# Designing a nanobody against a FabZ family dehydratase

A tyrosine, large and aromatic, stands among charged side chains on a β-strand of the target, a 3-hydroxyacyl-ACP dehydratase FabZ family protein from Pseudoalteromonas. The binder is a nanobody that covers this strand, its neighbors and an adjoining loop. All structures and binding outcomes here are computer predictions, not measurements.

Target sequence: MNIEYNQLIDRIIEHNSLDAIVCESEVPERAPIFEGHFPGNPIIPGVILIEMMAQAGGYIHMLSKNFEEMAYLATVRSAKFRSFVTPNQVLTIRSKIAHHGDGYLICKAKIYDATGAVVADSELMLKLQRFANEQMRSHIKNIALQAGWKGHDL

Starting nanobody: QVQLVESGGGLAQAGGSLRLSCAASGRTESIFYMAWFRQPPGKEREFVAAGINNFVSKYYADSVKGRFTISRDNAKNTVYLQMNSLKPEDTAVYYCAARLGNDYGDSDDKMYWGQGTQVTVSS

In silico complex, binder last:
Amino acid sequence: MNIEYNQLIDRIIEHNSLDAIVCESEVPERAPIFEGHFPGNPIIPGVILIEMMAQAGGYIHMLSKNFEEMAYLATVRSAKFRSFVTPNQVLTIRSKIAHHGDGYLICKAKIYDATGAVVADSELMLKLQRFANEQMRSHIKNIALQAGWKGHDL
Amino acid sequence: QVQLVESGGGLAQAGGSLRLSCAASGRTESIFYMAWFRQPPGKEREFVAAGINNFVSKYYADSVKGRFTISRDNAKNTVYLQMNSLKPEDTAVYYCAARLGNDYGDSDDKMYWGQGTQVTVSS
């Protein structure tokens, strides 16, 4: 992951159209956020884990619709942080659309560490909206392509 | 709703090799995480290796990196642990573990465990 650029998903492993996604991300050894959170005890802030789950959930819809709309986090209905996430950990993010409403999604997600333990989970509402312009759409789409999306379900 | 059966344990000499197998049955298509754990004599169970996201990614404990390799067969029902350059410290009961990826509810995900297979490495 690149926390400084808010690019929290390294790889899209599996995508089931309008249903679910599996993503993977590696926590960096060093990042500026760890200098403040916390000195001598680097820990990923819980809000970064929420954003990671939101990005995974947003991809379920955006990949399925070839980025016709952007998905952005509107509501955190629930979030639980079960274990600290530290440098050099590899995370698996699994997200599913629990409900597809008119102009929004409810996504359930879990984050797992390399030992198979659940480190966080959430239920998020994502709003669907047209991109402000093609430059924004192309930027977000290019991030997904860099994460390994091939322009179709994996 | 997954059954895991380990095999291939036994006695080895230091510097030798063993290959462990884990046969999975039941709802194997829902498995997204397969791993090996071990319990040395008088110690707590510890992580050894994992295949994550249909073995797209593989992870190893530092103590086994470069010596052990996790893999699976093409049918995706058998997971292997190839153990090379064995040390007496590798002596443990080895357990296969799995997680299913179909539970997004509020309950904790369940880890499924095999019965274990003994590995003994003599000097």
């Amino acid at each position: 992951m690149n926390i400084e650029y808010n690019q929290l998903i390294d790889r899209i492993i599996e995508h089931n159209s309008l249903d679910a996604i599996v993503c993977e991300s590696e926590v960096p050894e060093r990042a500026p956020i760890f200098e403040g959170h916390f000195p001598g005890n680097p820990i990923i802030p819980g809000v970064i884990l929420i954003e990671m789950m939101a990005q995974a959930g947003g991809y379920i819809h955006m990949l399925s619709k070839n980025f016709e709309e952007m998905a952005y986090l509107a509501t955190v209905r629930s979030a639980k942080f079960r274990s600290f996430v530290t440098p050099n950990q590899v995370l698996t993010i699994r997200s599913k659309i629990a409900h597809h409403g008119d102009g929004y999604l409810i996504c359930k997600a879990k984050i797992y560490d390399a030992t198979g333990a659940v480190v966080a989970d959430s239920e998020l509402m994502l709003k669907l909206q047209r991109f402000a312009n093609e430059q924004m759409r192309s930027h977000i789409k290019n991030i997904a392509l860099q994460a390994g999306w091939k322009g179709h379900d994996l | 709703q997954v059954q895991l059966v380990e095999s291939g344990g036994g006695l080895a000499q230091a510097g030798g090799s063993l290959r462990l197998s884990c046969a999975a049955s039941g709802r194997t298509e829902s498995i997204f995480y397969m791993a090996w754990f071990r319990q040395p004599p008088g110690k707590e169970r510890e992580f050894v290796a994992a295949g994550i996201n249909n073995f797209v990614s593989k992870y190893y404990a530092d103590s086994v990196k470069g010596r052990f390799t996790i893999s699976r067969d093409n049918a995706k029902n058998t997971v292997y642990l190839q153990m090379n350059s064995l040390k007496p410290e590798d002596t443990a009961v080895y357990y296969c573990a799995a997680r299913l990826g179909n539970d997004y509810g509020d309950s904790d995900d369940k880890m499924y465990w095999g019965q274990g297979t003994q590995v003994t490495v003599s000097s």

Numbering is sequential along each chain, not by an antibody scheme. Each variant alters the best design so far, initially the starting nanobody, and is compared with it.

## Variant 1

What happens with p.Ile52Val + p.Arg99Tyr?

Result: Predicted binding is much weaker, and neither substitution is kept. In CDR2, the shorter Val52 loses isoleucine's contact with target Ala114 and only grazes target Thr92. In CDR3, Tyr99 preserves arginine's hydrogen bond to the target's Gly116 backbone but leaves target Tyr112. Either substitution could be responsible.

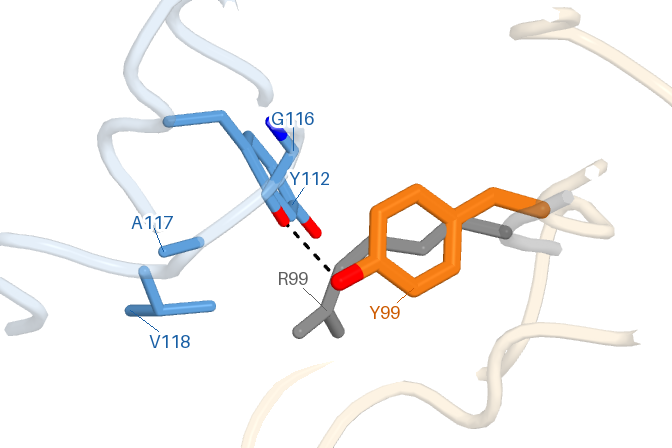
Position 99 with p.Arg99Tyr (old side chain gray, new orange) beside target Tyr112 and Gly116 (blue). Here and below, any dashes link polar atoms that lie close in one sampled model; the text follows the consensus of the predictions, so the two can differ.

## Variant 2

How does p.Phe32Tyr + p.Asp108Asn fare?

Result: The calculation disfavors it, so it is dropped. CDR1's Phe32 rests against target Arg94 and Tyr112, whereas Tyr32 lies against target Val22, Thr92 and Arg94. The nanobody shifts, and its Tyr33 stops packing against the target loop. Binder position 108 has no lasting contact either way, so the added hydroxyl is the likelier cause.

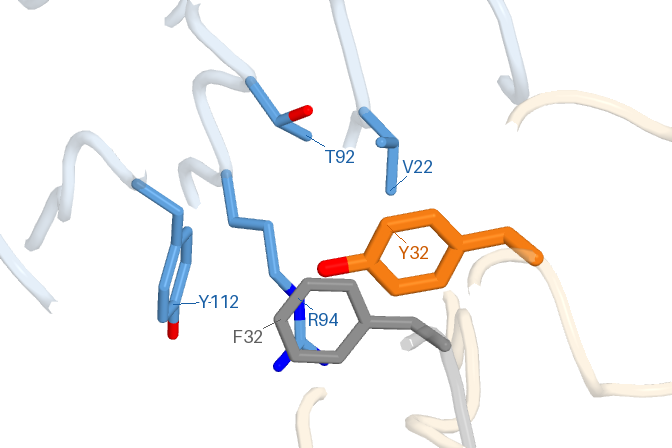
The p.Phe32Tyr substitution with target Val22, Thr92, Arg94 and Tyr112.

## Variant 3

What does p.Arg99Lys + p.Tyr104Trp do in CDR3?

Result: Predicted binding is stronger, making this the best design so far. Lys99 keeps the bond to the target's Gly116 backbone, though not the contact with Tyr112. Binder Tyr104 reaches target Lys96 and Lys108, while Trp104 also covers Arg94, Ser95, Ala109 and Lys110. A broad ring suits the long hydrocarbon stems of lysine and arginine, which may explain the pair's gain.

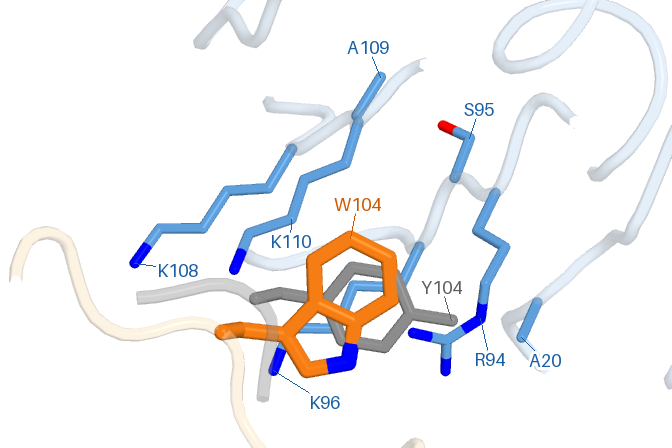
The p.Tyr104Trp substitution among target Arg94, Lys96, Lys108 and Lys110.

## Variant 4

What is the effect of p.Glu29Asp + p.Asn53Ser + p.Met111Arg?

Result: The predicted effect is positive, and all three are carried forward. Binder Asn53 touches target Ile13 and Glu14; the smaller Ser53 stays against Ile13 and hydrogen-bonds to Glu14. CDR3's Arg111 bonds to the backbone of target Thr115, which methionine only brushes, and lies against Gly116. CDR1's position 29 stays clear of the target. Either new bond could contribute.

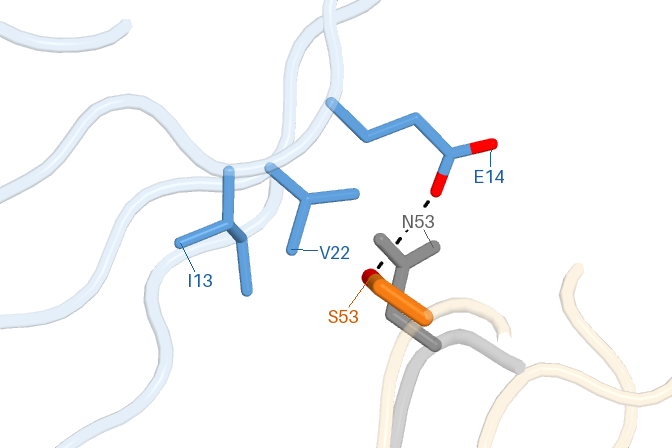
The p.Asn53Ser substitution near target Ile13, Glu14 and Val22.

## Variant 5

How does the calculation treat p.Ile52Tyr + p.Asp103Pro?

Result: The pair is disfavored and set aside. Binder Tyr52 keeps isoleucine's contact with target Thr92 and reaches Tyr112 and the Asp113 backbone. However, CDR3's Asp103 forms a salt bridge with target Arg94 and hydrogen bonds to Lys110 and Tyr112, whereas uncharged proline merely leans on Arg94. That loss may outweigh the new salt bridges from binder Asp106 and Asp109.

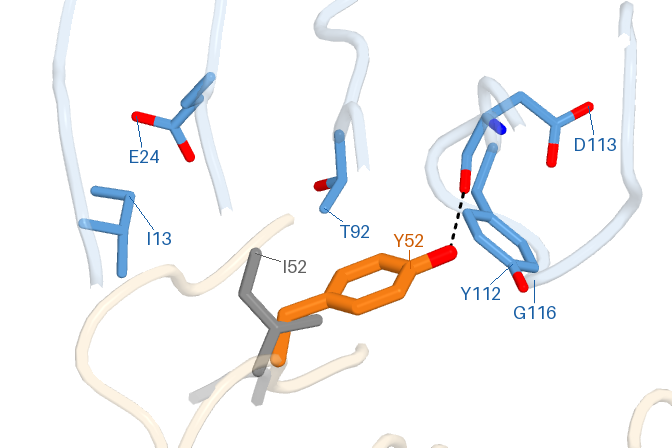
The p.Ile52Tyr substitution with target Thr92, Tyr112 and Asp113.

## Variant 6

Where does p.Val56Gln + p.Leu100His lead?

Result: Predicted binding is essentially unchanged, and the pair is not adopted. CDR2's position 56 meets target Ile13 as valine or glutamine, and CDR3's position 100 has no stable contact as leucine or histidine. Both appear to tolerate more polar side chains.

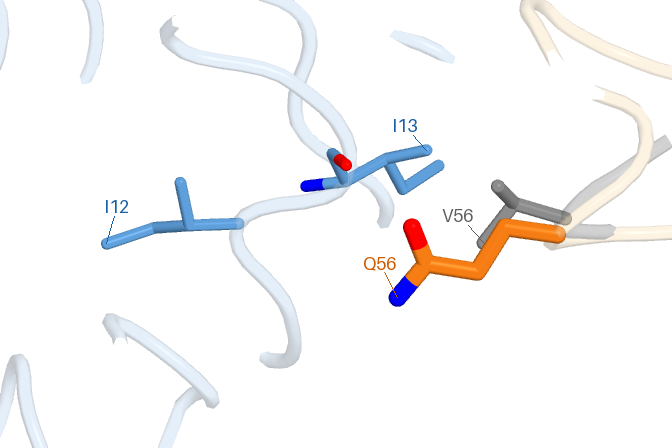
The p.Val56Gln substitution beside target Ile12 and Ile13.

## Variant 7

What follows from p.Tyr33Asn + p.Asp103Phe + p.Asp106Gly?

Result: The predicted effect is strongly negative, so none is retained. CDR1's Tyr33 hydrogen-bonds to the target backbone at Ala114, Thr115 and Gly116, while Asn33 holds only Ala114. Binder Phe103 abandons Arg94 for target Ala20, Ile21 and Val22, and Gly106 gives up a salt bridge to target Lys80. The nanobody moves, plausibly because several polar anchors vanish together.

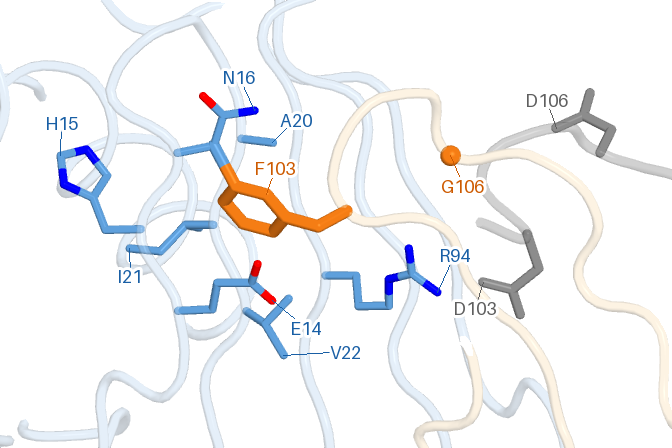
The p.Asp103Phe + p.Asp106Gly substitutions, old binder overlaid on the new pose, with target Ala20, Ile21, Val22 and Arg94.

## Variant 8

What about p.Leu100Ser + p.Gly105Thr in CDR3?

Result: The calculation shows no real preference, and the best design so far stands. Binder position 100 again makes no lasting contact. Thr105 lacks the hydrogen bond from glycine's backbone to target Lys110, suggesting that this bond is dispensable.

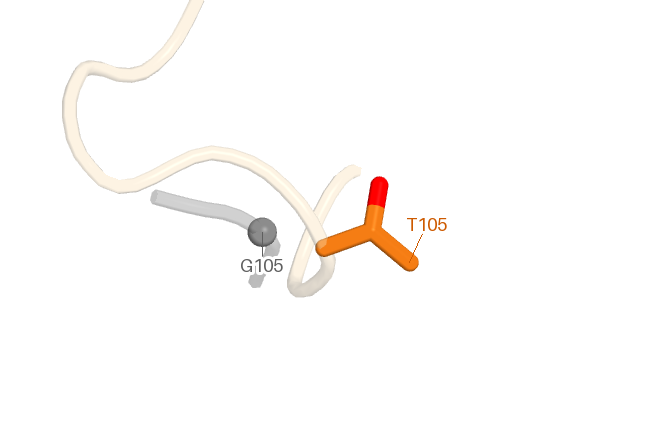
The p.Gly105Thr substitution, with no target residue near enough to draw.

## Variant 9

How does the design respond to p.Tyr33Pro + p.Ser53Thr + p.Tyr59Val?

Result: Predicted binding is far weaker, and the variant is discarded. Binder Pro33 loses tyrosine's whole hold on the target loop. Thr53 trades the bond to target Glu14 for bonds to Glu24 and Thr92. CDR2's Val59 loses tyrosine's bonds to those same residues but still touches target Val90 and Ala114. Losing Tyr33 is a likely cause, though it is not tested alone.

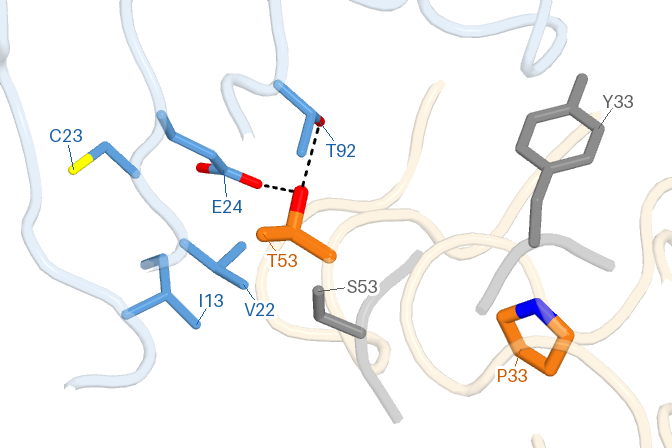
The p.Ser53Thr + p.Tyr33Pro substitutions, old binder overlaid on the new pose, with target Ile13, Glu24 and Thr92.

## Variant 10

What comes of p.Phe32Glu + p.Ser57Lys + p.Tyr59Phe?

Result: This combination is heavily disfavored by the calculation and is not kept. Binder Glu32 exchanges aromatic packing on target Arg94 and Tyr112 for a salt bridge to Lys110. CDR2's Lys57 pairs with target Glu24, replacing serine's hydrogen bond. Phe59, lacking a hydroxyl, loses its bonds to target Glu24 and Thr92 and moves toward Tyr112 and the loop. The binder shifts and its Tyr33 loses bonds to that loop, which the new charge pairs apparently cannot offset.

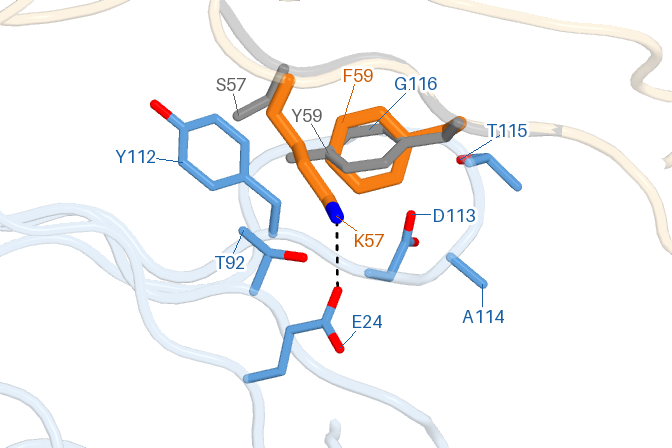
The p.Tyr59Phe + p.Ser57Lys substitutions, old binder overlaid on the new pose, with target Glu24, Thr92, Tyr112 and Ala114.

## Variant 11

What does the model make of p.Asn102Asp + p.Asp108Gln + p.Arg111Met?

Result: The predicted effect is neutral, so these CDR3 substitutions are left behind. Position 102 only skims target Arg94 in both forms, and binder position 108 stays out of contact. Restoring Met111 removes the bond to target Thr115 at no evident cost, hinting that Ser53 matters more than Arg111 in variant 4.

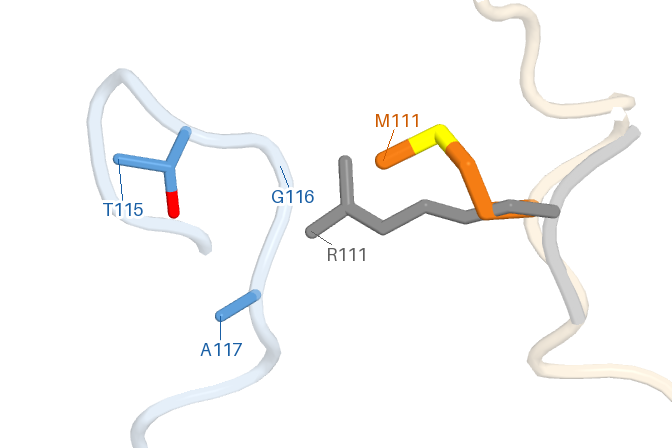
The p.Arg111Met substitution near target Thr115 and Gly116.

## Variant 12

How does p.Phe32Trp + p.Tyr59Leu compare?

Result: The pair is favored by the calculation and becomes the best design so far. Binder Trp32 retains phenylalanine's contacts with target Arg94 and Tyr112 and extends to Thr92. Leu59 gives up tyrosine's bonds to target Glu24 and Thr92 but stays against nonpolar Val90 and Ala114. Those bonds seem unnecessary, and the wider ring may supply the gain, although neither substitution is isolated.

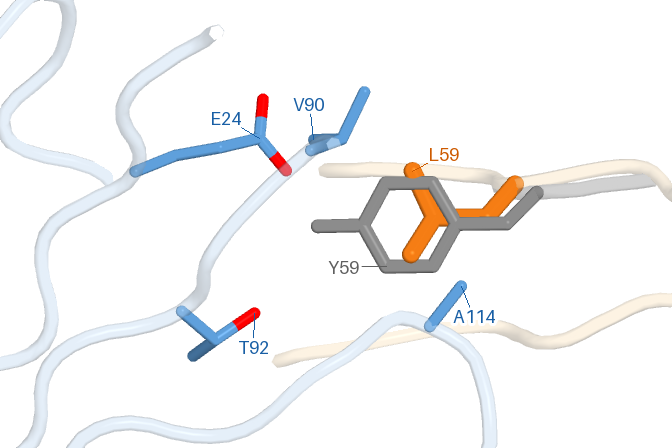
The p.Tyr59Leu substitution with target Glu24, Val90, Thr92 and Ala114.

## Variant 13

What happens in CDR2 with p.Ser53Leu + p.Ser57Asn?

Result: Predicted binding weakens, and both serines stay. Binder Leu53 reaches target Val22 but cannot hydrogen-bond to Glu14. Asn57 keeps the bond to target Glu24 and adds contact with Ile13. Meanwhile binder Ile52 and Val56 lose their packing, so the larger side chains may be crowding their neighbors off the surface.

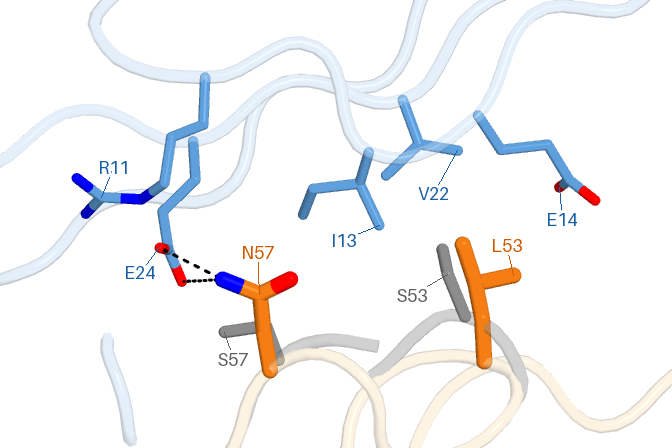
The p.Ser53Leu + p.Ser57Asn substitutions with target Ile13, Glu14, Val22 and Glu24.

## Variant 14

What is predicted for p.Trp32Phe + p.Ser53Tyr + p.Trp104Asn?

Result: The predicted effect is sharply negative, and all three are rejected. Binder Phe32 no longer reaches target Thr92. Tyr53 bonds to target Arg94 instead of Glu14. Asn104 scarcely meets target Lys96, where tryptophan spans Arg94, Ser95, Lys96, Lys108 and Ala109. Uncovering that patch probably contributes much of the loss.

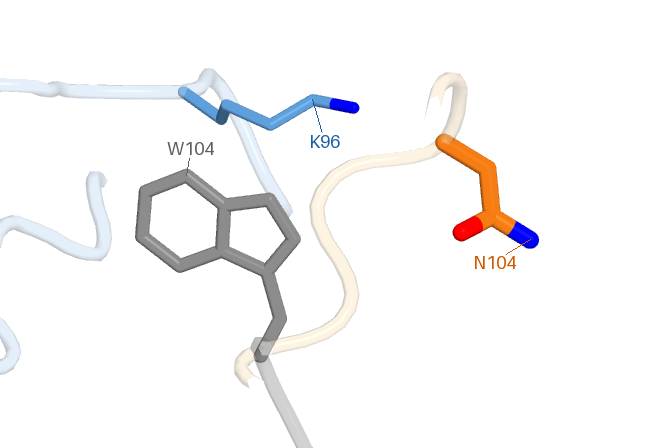
The p.Trp104Asn substitution, old binder overlaid on the new pose, beside target Lys96.

## Variant 15

How does p.Ser53Asn + p.Gly105Arg turn out?

Result: The calculation strongly disfavors it, so nothing is carried forward. Binder Asn53 matches serine's contacts with target Ile13 and Glu14, hydrogen bond included, but neighboring Ile52 comes away from target Ile13 and Thr92. Arg105 just brushes target Lys110, where glycine now has no lasting contact. Crowding or charge repulsion may contribute, but the contacts do not explain so large a drop.

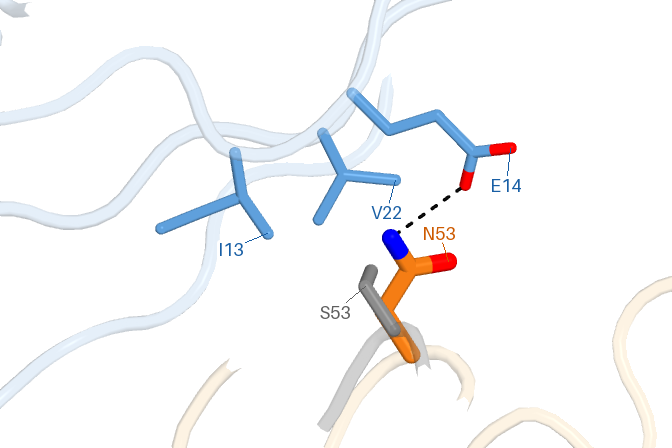
The p.Ser53Asn substitution near target Ile13, Glu14 and Val22.

## Variant 16

What does p.Ile52Val + p.Ser57Tyr + p.Ser107Tyr bring?

Result: Predicted binding is weaker, and the variant is dropped. Binder Val52 loses target Ile13 and only grazes Thr92. Tyr57 spreads over target Ile13, Glu24 and Thr92, bonding to Thr92 instead of Glu24, while binder Trp32 loses Thr92. CDR3's position 107 remains marginal. As in variant 1, valine may be too short to fill isoleucine's place.

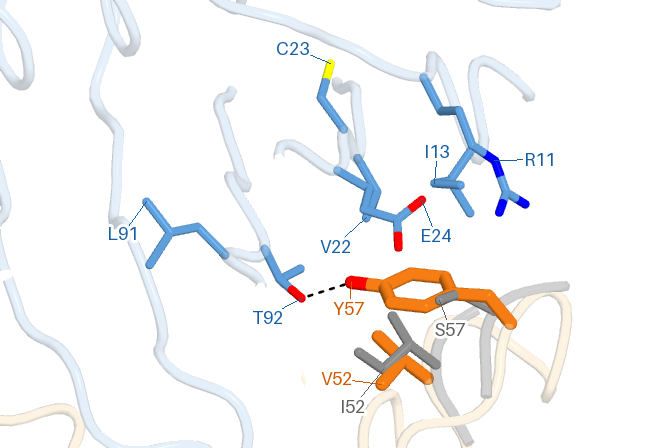
The p.Ser57Tyr + p.Ile52Val substitutions with target Ile13, Glu24 and Thr92.

## What this target wants

The best design overall is variant 12, which carries p.Glu29Asp + p.Phe32Trp + p.Asn53Ser + p.Tyr59Leu + p.Arg99Lys + p.Tyr104Trp + p.Met111Arg. Its predicted binding is much stronger than the starting nanobody's, and its interface is modelled with confidence.

Final nanobody: QVQLVESGGGLAQAGGSLRLSCAASGRTDSIWYMAWFRQPPGKEREFVAAGISNFVSKLYADSVKGRFTISRDNAKNTVYLQMNSLKPEDTAVYYCAAKLGNDWGDSDDKRYWGQGTQVTVSS

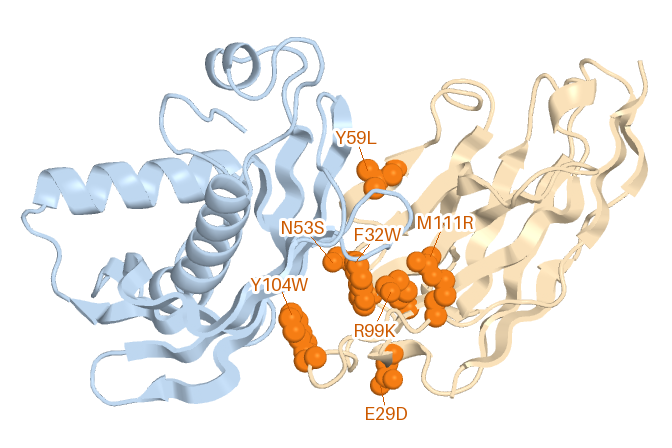
The final complex, with the target pale blue, the binder pale orange and side chains that differ from the start as orange spheres.

The predictions favor broad aromatic rings on the target's strands: binder Trp32 against Thr92, Arg94 and Tyr112, and binder Trp104 across Arg94, Lys96 and Lys108. They also favor binder Tyr33 bonding to the backbone of the target's Ala114–Gly116 loop, supported by Lys99, and an acidic Asp103 paired with target Arg94. Framework Phe37 and Phe47 rest against the same loop but are untested.

In CDR2, the preference is for small hydroxyl-bearing serines at 53 and 57, facing target Glu14 and Glu24. Aliphatic Ile52 suits target Ile13 and Thr92, and Leu59 suits target Val90 and Ala114. Binder positions 56, 100, 102, 108 and 111 appear tolerant.

The calculation disfavors variants that replace the binder's Tyr33, Ile52 or Asp103, enlarge Ser53 or Ser57, or put a small or charged residue in place of the rings at 32 and 104. New salt bridges do not rescue such variants. Because substitutions always come in groups, each single-position preference remains an inference.